The nanobody in this run covered a surface made mostly of loops on an HTH HARE-type domain-containing protein from Rubritalea, where aromatic side chains lay among charged ones. No experimental measurements went into the work, so every structure and outcome is a computational prediction.

Target sequence: MKPLEIAKTVLEAKGGFLHFNDIATLAHEMQLCSEYELSDLPTLLSGALSKEVKTKKPVFSRIKDGKGGYEKGIYRLKKSQRFPKSGWGESPRGT

Starting nanobody: QVQLVETGGGLVQPGGSLRLSCAASGFTFSLADMGWARQVPGKGLEWVSYIDLDGDIYYQDSVKGRFTISRDNAKSTVYLQMNSLKPEDTAVYYCATWYIDPGTGRPAVSWGQGTQVTVSS

Predicted starting complex, target first:
């Protein structure tokens, strides 16, 4: 799968917003990439996502940091279902 | 430290209403996604409703039209208005947050301790 397709699939499944390193780890856990692809995936995601958010009609967005910039390396889907599936991690007992 | 404190649970008759509140602290609330999940005894956890940092709202189909989620960023509080309650809505309701950890700068999740909602005649 192409990096942006991977990122979209991961963010749709997990909801919310993710750092591109976490997108890569989750993509491998979800079997969206081979282990040969995993070593380069964070770099490919960072490059592809940083370009995509600057396009005319982006699918992804960044989160404003309140200081005129953005939270580093964190991306989300701009207008998607963000209903948290199993991907919010720990159960209520696992705080 | 992140804290989520749920209030407003209780015992109510079918057709009744409850309003749940979740007071949050320890993170930048306006940059967090907030949600409600519930757990029926002996069954798994299921998501009920979710409101993101932009105010966009999502509901599970079984509660749509009956439940309303809202947030007040000034009070760092998320609400769940539950109307037309049914016995199958009986569960422990948990507040949850997807937030940016101020210590790491990375997204993290946290959950409240839960509040019991019982719908019975």
């Amino acid at each position: 799968m192409k990096p942006l397709e991977i990122a979209k699939t991961v963010l749709e499944a997990k909801g919310g917003f993710l750092h591109f390193n976490d997108i890569a780890t989750l993509a491998h856990e979800m079997q969206l990439c081979s282990e040969y692809e995993l070593s380069d995936l964070p770099t490919l995601l960072s490059g592809a996502l940083s370009k995509e958010v600057k396009t005319k009609k982006p699918v992804f967005s960044r989160i404003k940091d309140g200081k005129g910039g953005y939270e580093k390396g964190i991306y989300r889907l701009k207008k998607s279902q963000r209903f948290p599936k199993s991907g919010w991690g720990e159960s209520p007992r696992g705080t | 430290q992140v804290q989520l404190v749920e209030t407003g649970g209780g015992l109510v008759q079918p057709g009744g209403s409850l309003r749940l509140s979740c007071a949050a602290s320890g993170f930048t609330f306006s940059l967090a996604d907030m949600g409600w999940a519930r757990q029926v005894p002996g069954k798994g956890l299921e998501w009920v409703s979710y409101i993101d940092l932009d105010g966009d709202i999502y509901y599970q189909d079984s509660v749509k039209g009956r439940f309303t989620i809202s947030r007040d960023n000034a009070k760092s509080t998320v609400y769940l208005q539950m109307n037309s309650l049914k016995p199958e809505d009986t569960a422990v309701y948990y507040c949850a947050t997807w937030y940016i950890d101020p210590g790491t700068g990375r997204p993290a999740v946290s959950w409240g301790q839960g509040t019991q909602v019982t719908v019975s005649s």

Numbering runs sequentially along each chain rather than by an antibody scheme, and all mutations were in the binder. At the start, its CDR3 lay across the target's Phe17, Leu18, Ile74 and Trp88, while its Trp47 and Tyr50 met the target's Phe83 and Trp88. Salt bridges joined binder Asp54 to target Arg76, and binder Arg106 to target Asp22. This design was the first baseline.

Trial 1 combined A32S in CDR1 with W98E and A108V in CDR3, and ranked lower. Neither alanine had made steady contact, but Trp98 had hydrogen-bonded to the backbone of the target's Phe17 and rested against Phe17, Leu18 and Trp88. The variant could not be placed reliably on the target. A carboxylate among those hydrophobic groups was a plausible cause, though the mutations were not separated.

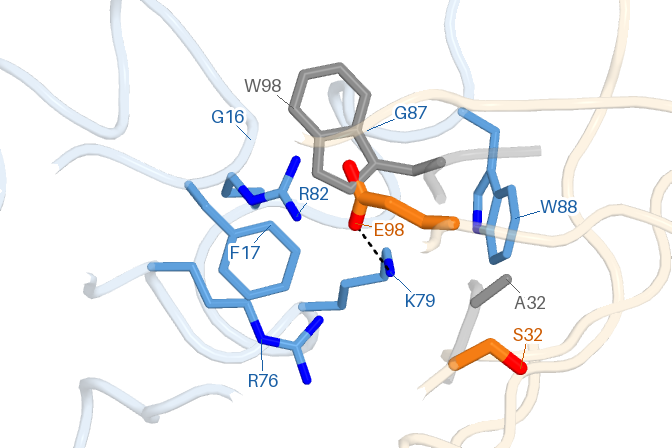
W98E and A32S near the target's Phe17, Arg76 and Trp88, with old side chains gray, new ones orange and target residues blue. Each close-up shows one of several predicted models, with close polar atoms joined by dashes; the discussion ignores those that don't recur across predictions.

Trial 2 made L31K and D33Y in CDR1 along with W98Q, and was predicted to bind better. Leu31 had only grazed the target, whereas lysine formed a salt bridge with its Glu71. Tyr33 kept the aspartate's contacts with the target's Phe17 and Trp88 and added Gly16, putting a ring where a charge had been. Gln98 preserved the backbone hydrogen bond but let go of the target's Leu18, and binder Leu53 lost touch with target Arg76. The gain belonged to the mutations as a set, and all three entered the baseline.

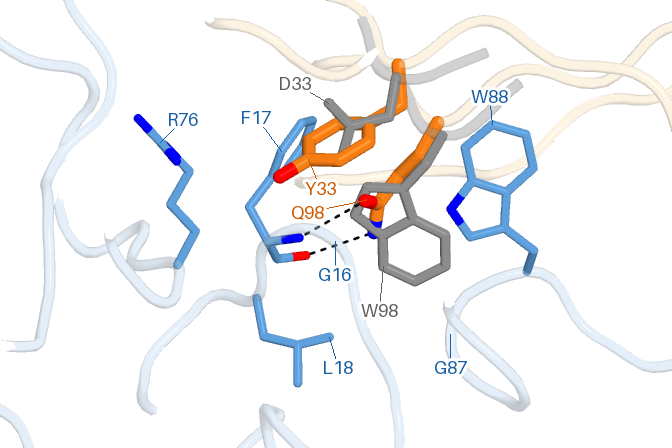
W98Q and D33Y beside the target's Gly16, Phe17, Leu18 and Trp88.

In trial 3, Y33D, Q98D and the CDR3 mutation G105P gave a design far inferior by the score. No dependable binding mode emerged. Tyr33 and Gln98 had both lain against the target's Phe17 and Trp88, where paired aspartates would probably be costly to strip of water. Proline could also have strained the loop at Gly105, which had only skimmed the target's Ile74.

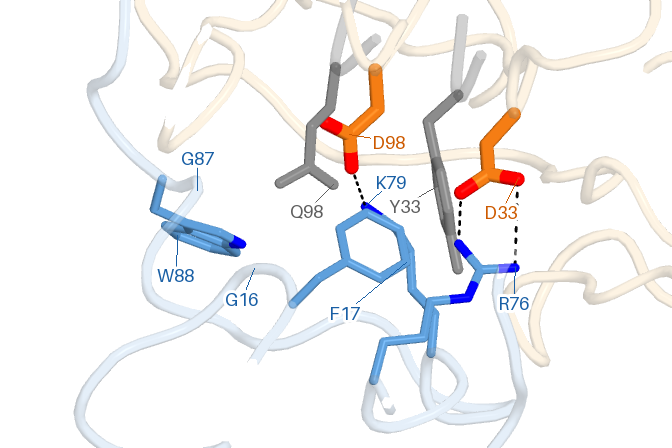
Q98D and Y33D with the target's Phe17, Arg76 and Trp88.

Trial 4 tested Y33L alone and ranked about level with the baseline. Leucine merely brushed the target's Gly16, Phe17 and Trp88, where tyrosine had sat firmly. Close aromatic packing here was apparently dispensable, but the baseline kept its tyrosine.

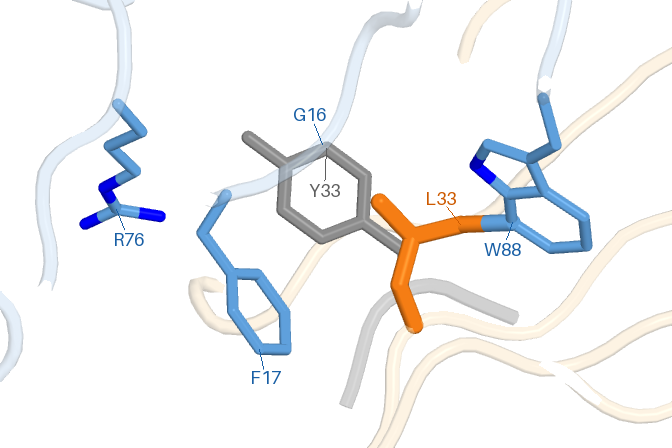
Y33L next to the target's Gly16, Phe17 and Trp88.

Trial 5 brought together Y33F, Q98Y and, in CDR3, V109Y, and the result was predicted to bind worse. All three original residues had touched the target's Trp88, and none of the replacements did. Phe33 reached the target's Gln81 through Phe83, Tyr98 reached Phe83 and Pro84 while keeping the Phe17 hydrogen bond, and Tyr109 hydrogen-bonded to Ser86 and the backbone of Pro84 and Gly87. Trp88 now met binder Ala37 and Trp111. The added bulk may have rearranged this target loop at a cost the new bonds did not repay.

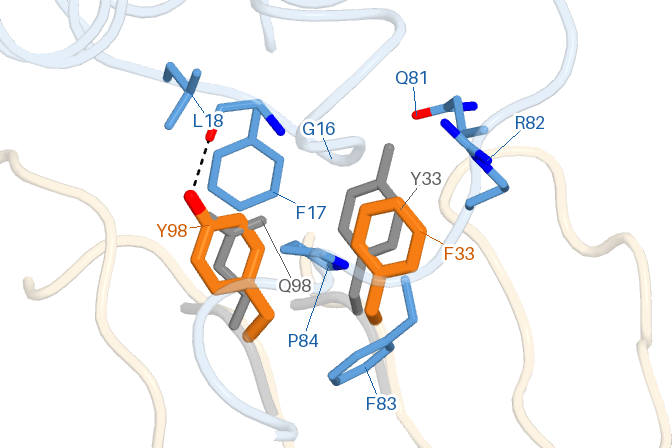
Q98Y and Y33F among the target's Phe17, Gln81, Arg82, Phe83 and Pro84.

With G105N in trial 6, predicted binding was essentially unchanged. Glycine had been at the fringe of the target's Ile74, and asparagine came only loosely against Ile74 and Glu71. The position seemed to tolerate a small polar side chain without benefiting, and the mutation was not kept.

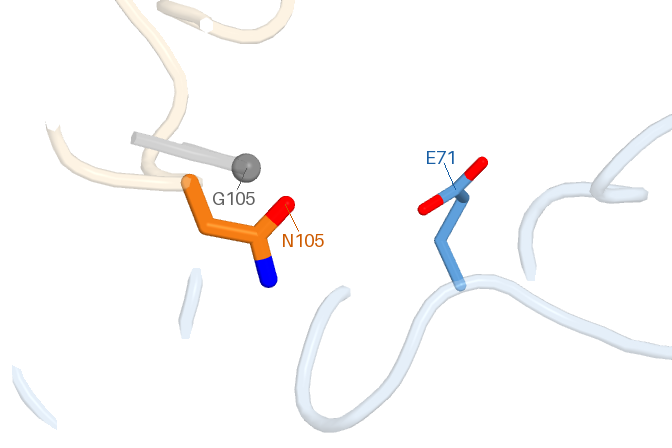
G105N near the target's Glu71.

Trial 7 introduced P102Y in CDR3, which proved superior by the score. Proline had made no lasting contact, while tyrosine leaned on the target's Glu71 and hydrogen-bonded to it. Binder Arg106 also gained contact with target Asn21. A long side chain with a hydrogen-bond donor probably suited this carboxylate, already the partner of binder Lys31. Tyr102 joined the baseline.

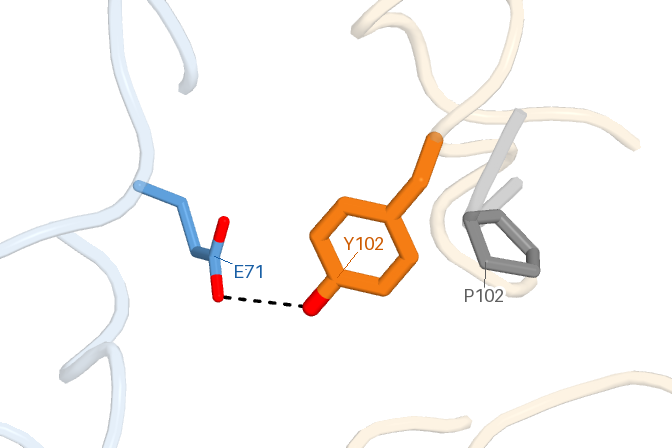
P102Y and the target's Glu71.

I57T, in CDR2, ranked higher in trial 8. Neither isoleucine nor threonine engaged the target steadily, although nearby binder Leu53 recovered its contact with target Arg76. A subtle adjustment of CDR2 was possible, but direct contacts did not explain the gain. Thr57 was carried forward.

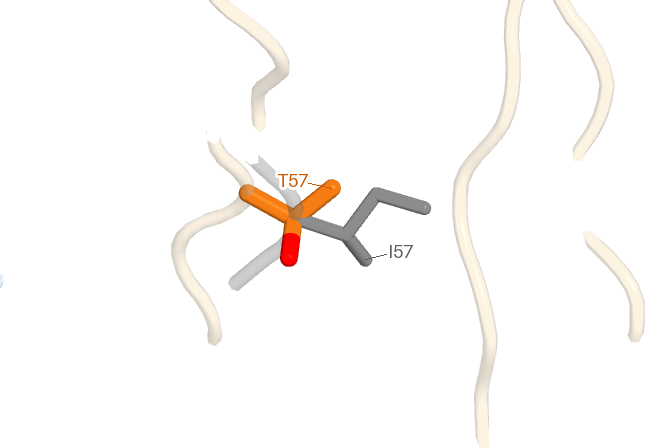
I57T, with no target residue close enough to be drawn.

Trial 9 made Y50S in CDR2, and predicted binding worsened. The tyrosine had bridged the target's Phe83, Pro84 and Trp88, and serine held none of them. Binder Trp47 and Val109 lost Trp88 as well, suggesting that the large ring supported the surrounding hydrophobic cluster. The baseline stayed as it was.

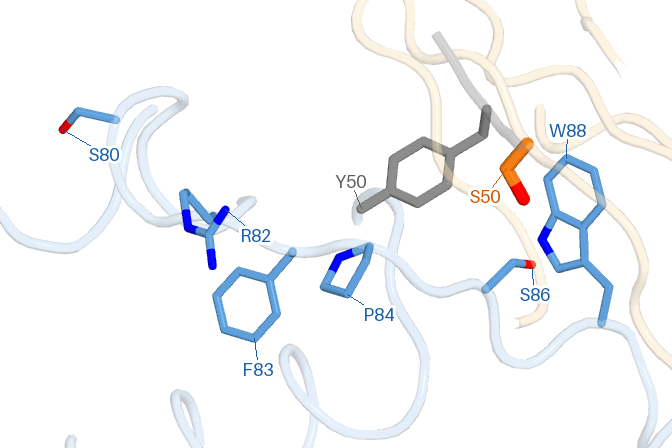
Y50S facing the target's Phe83, Pro84 and Trp88.

The mutation in trial 10, Y99R in CDR3, ranked far lower. Both side chains made only glancing contact with the target's Phe17, and binder Tyr33 picked up target Arg76. These small differences did not account for so large a drop. Tyr99 may have helped to hold CDR3 in shape.

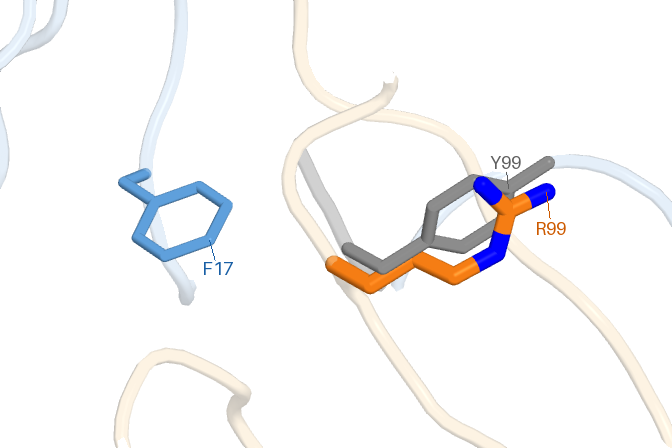
Y99R near the target's Phe17.

Trial 11 restored the original tryptophan with Q98W and was predicted to bind far worse. The indole kept the hydrogen bond to the target's Phe17 backbone and extended the contacts to Gly16, Leu18 and Gly87. However, binder Tyr102 lost its hold on target Glu71 entirely. In this background, the larger residue may have nudged CDR3 out of position, and glutamine was clearly preferred.

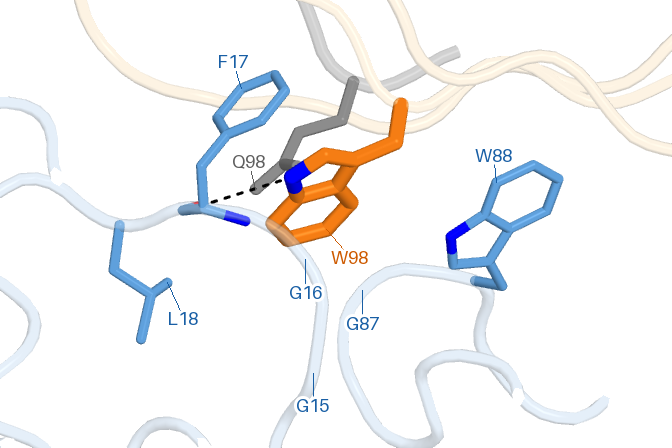
Q98W among the target's Gly16, Phe17, Leu18, Gly87 and Trp88.

In trial 12, Y33F on its own was inferior by the score. Phenylalanine retained tyrosine's contacts with the target's Gly16, Phe17 and Trp88 and added Arg76. Loss of the hydroxyl was an incomplete explanation, since leucine also lacked it and had been tolerated in an earlier baseline. The contacts left this result unresolved.

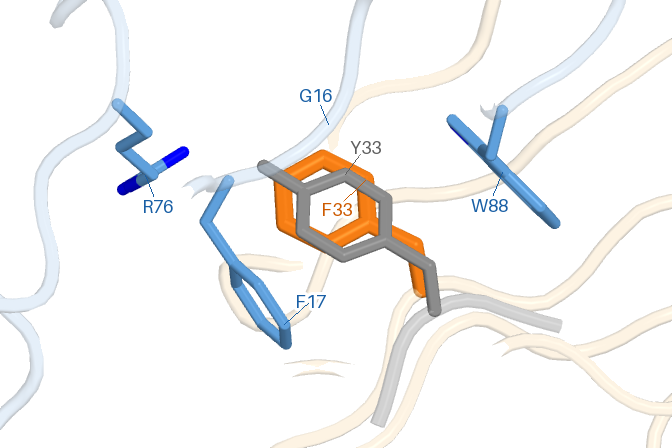
Y33F beside the target's Gly16, Phe17, Arg76 and Trp88.

Trial 13 combined Y50G, D54T and Y102I, and ranked far below the baseline. Gly50 kept only a trace of contact with the target's Phe83, losing Pro84 and Trp88. Thr54 in CDR2 could not reproduce the salt bridge to target Arg76, and Ile102 gave up the hydrogen bond and packing with target Glu71. Separate parts of the interface weakened together, so their shares of the loss were unknown.

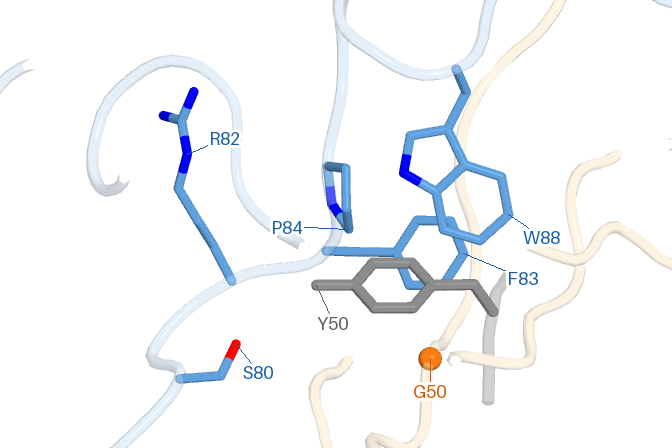
Y50G opposite the target's Phe83, Pro84 and Trp88.

For G35E in trial 14, the prediction was much worse binding. Gly35, at the end of CDR1, had been in faint contact with the target's Trp88. Glutamate formed a salt bridge with target Arg76, but the binder shifted, and its Lys31 lost both the Glu71 salt bridge and a hydrogen bond to the target's Asp65 backbone. The original arrangement probably had no room for a long, charged side chain here.

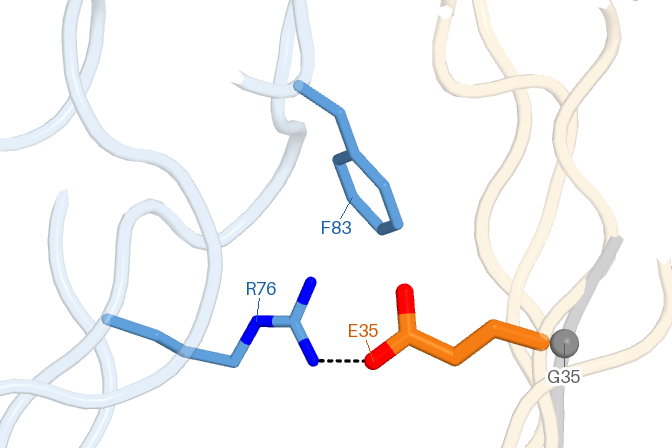
G35E with the target's Arg76 and Phe83, the old binder overlaid on the new pose.

Trial 15 made Y58L in CDR2 and ranked lower. Tyrosine had rested on the target's Ser80 and Phe83, whereas leucine touched Gln81, Arg82 and Phe83. Binder Tyr50 gained a hydrogen bond to target Ser80, which did not make up the difference. A flat ring may have fitted this stretch of loop better than a branched chain.

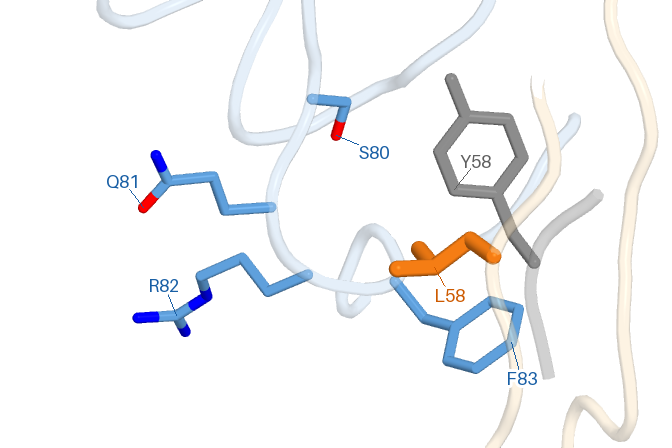
Y58L along the target's Ser80, Gln81, Arg82 and Phe83.

Trial 16 joined Y33V with T97Y and Q98L in CDR3, and was far inferior by the score. The modelling did not settle on a trustworthy complex. Tyr33 and Gln98 had covered the target's Phe17 and Trp88, and Thr97 had just grazed Trp88. Smaller hydrophobic cover at 33, lost polarity at 98 or crowding at 97 could each have contributed.

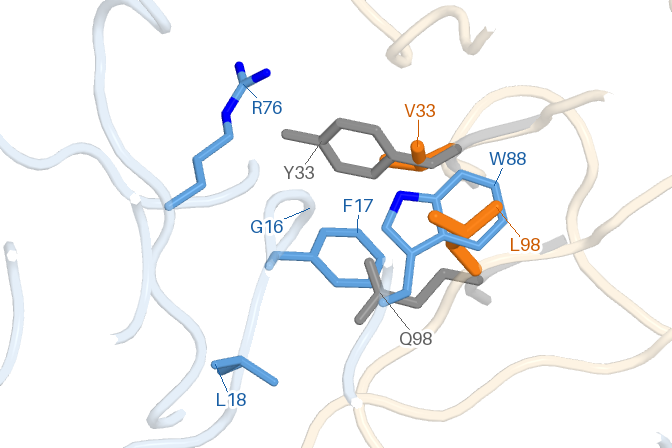
Q98L and Y33V near the target's Phe17, Leu18 and Trp88, with the variant overlaid on the earlier design's pose.

The best design overall was the baseline from trial 8, carrying L31K, D33Y, I57T, W98Q and P102Y. It ranked far higher than the start, and its interface was predicted with confidence.

Final nanobody: QVQLVETGGGLVQPGGSLRLSCAASGFTFSKAYMGWARQVPGKGLEWVSYIDLDGDTYYQDSVKGRFTISRDNAKSTVYLQMNSLKPEDTAVYYCATQYIDYGTGRPAVSWGQGTQVTVSS

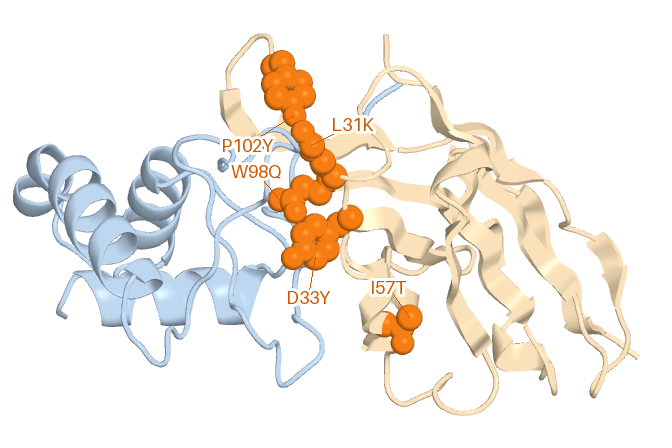
The whole final complex, with the target pale blue, the binder pale orange and side chains that differ from the start as orange spheres.

The predictions favored a binder that covered the target's Phe17, Phe83 and Trp88 and supplied polar partners around them. That meant tyrosines at binder positions 50 and 58, backed by Trp47, with Ile100, Pro107 and Val109 providing hydrophobic contact from CDR3. Position 98 did best with glutamine bonding to the target's Phe17 backbone, and position 33 accepted tyrosine or leucine but fared worse with phenylalanine. At the rim, binder Lys31 and Tyr102 engaged target Glu71, while binder Asp54 and Arg106 paired with target Arg76 and Asp22, although of these only Tyr102 was tested singly. Thr57 and Tyr99 were favored despite little or no contact. The predictions argued against shrinking position 50, placing glutamate at 35 or returning tryptophan to 98, and, less directly, against acids at 98. Added contacts were no advantage in designs that also disturbed the hold on the target's Trp88 or Glu71.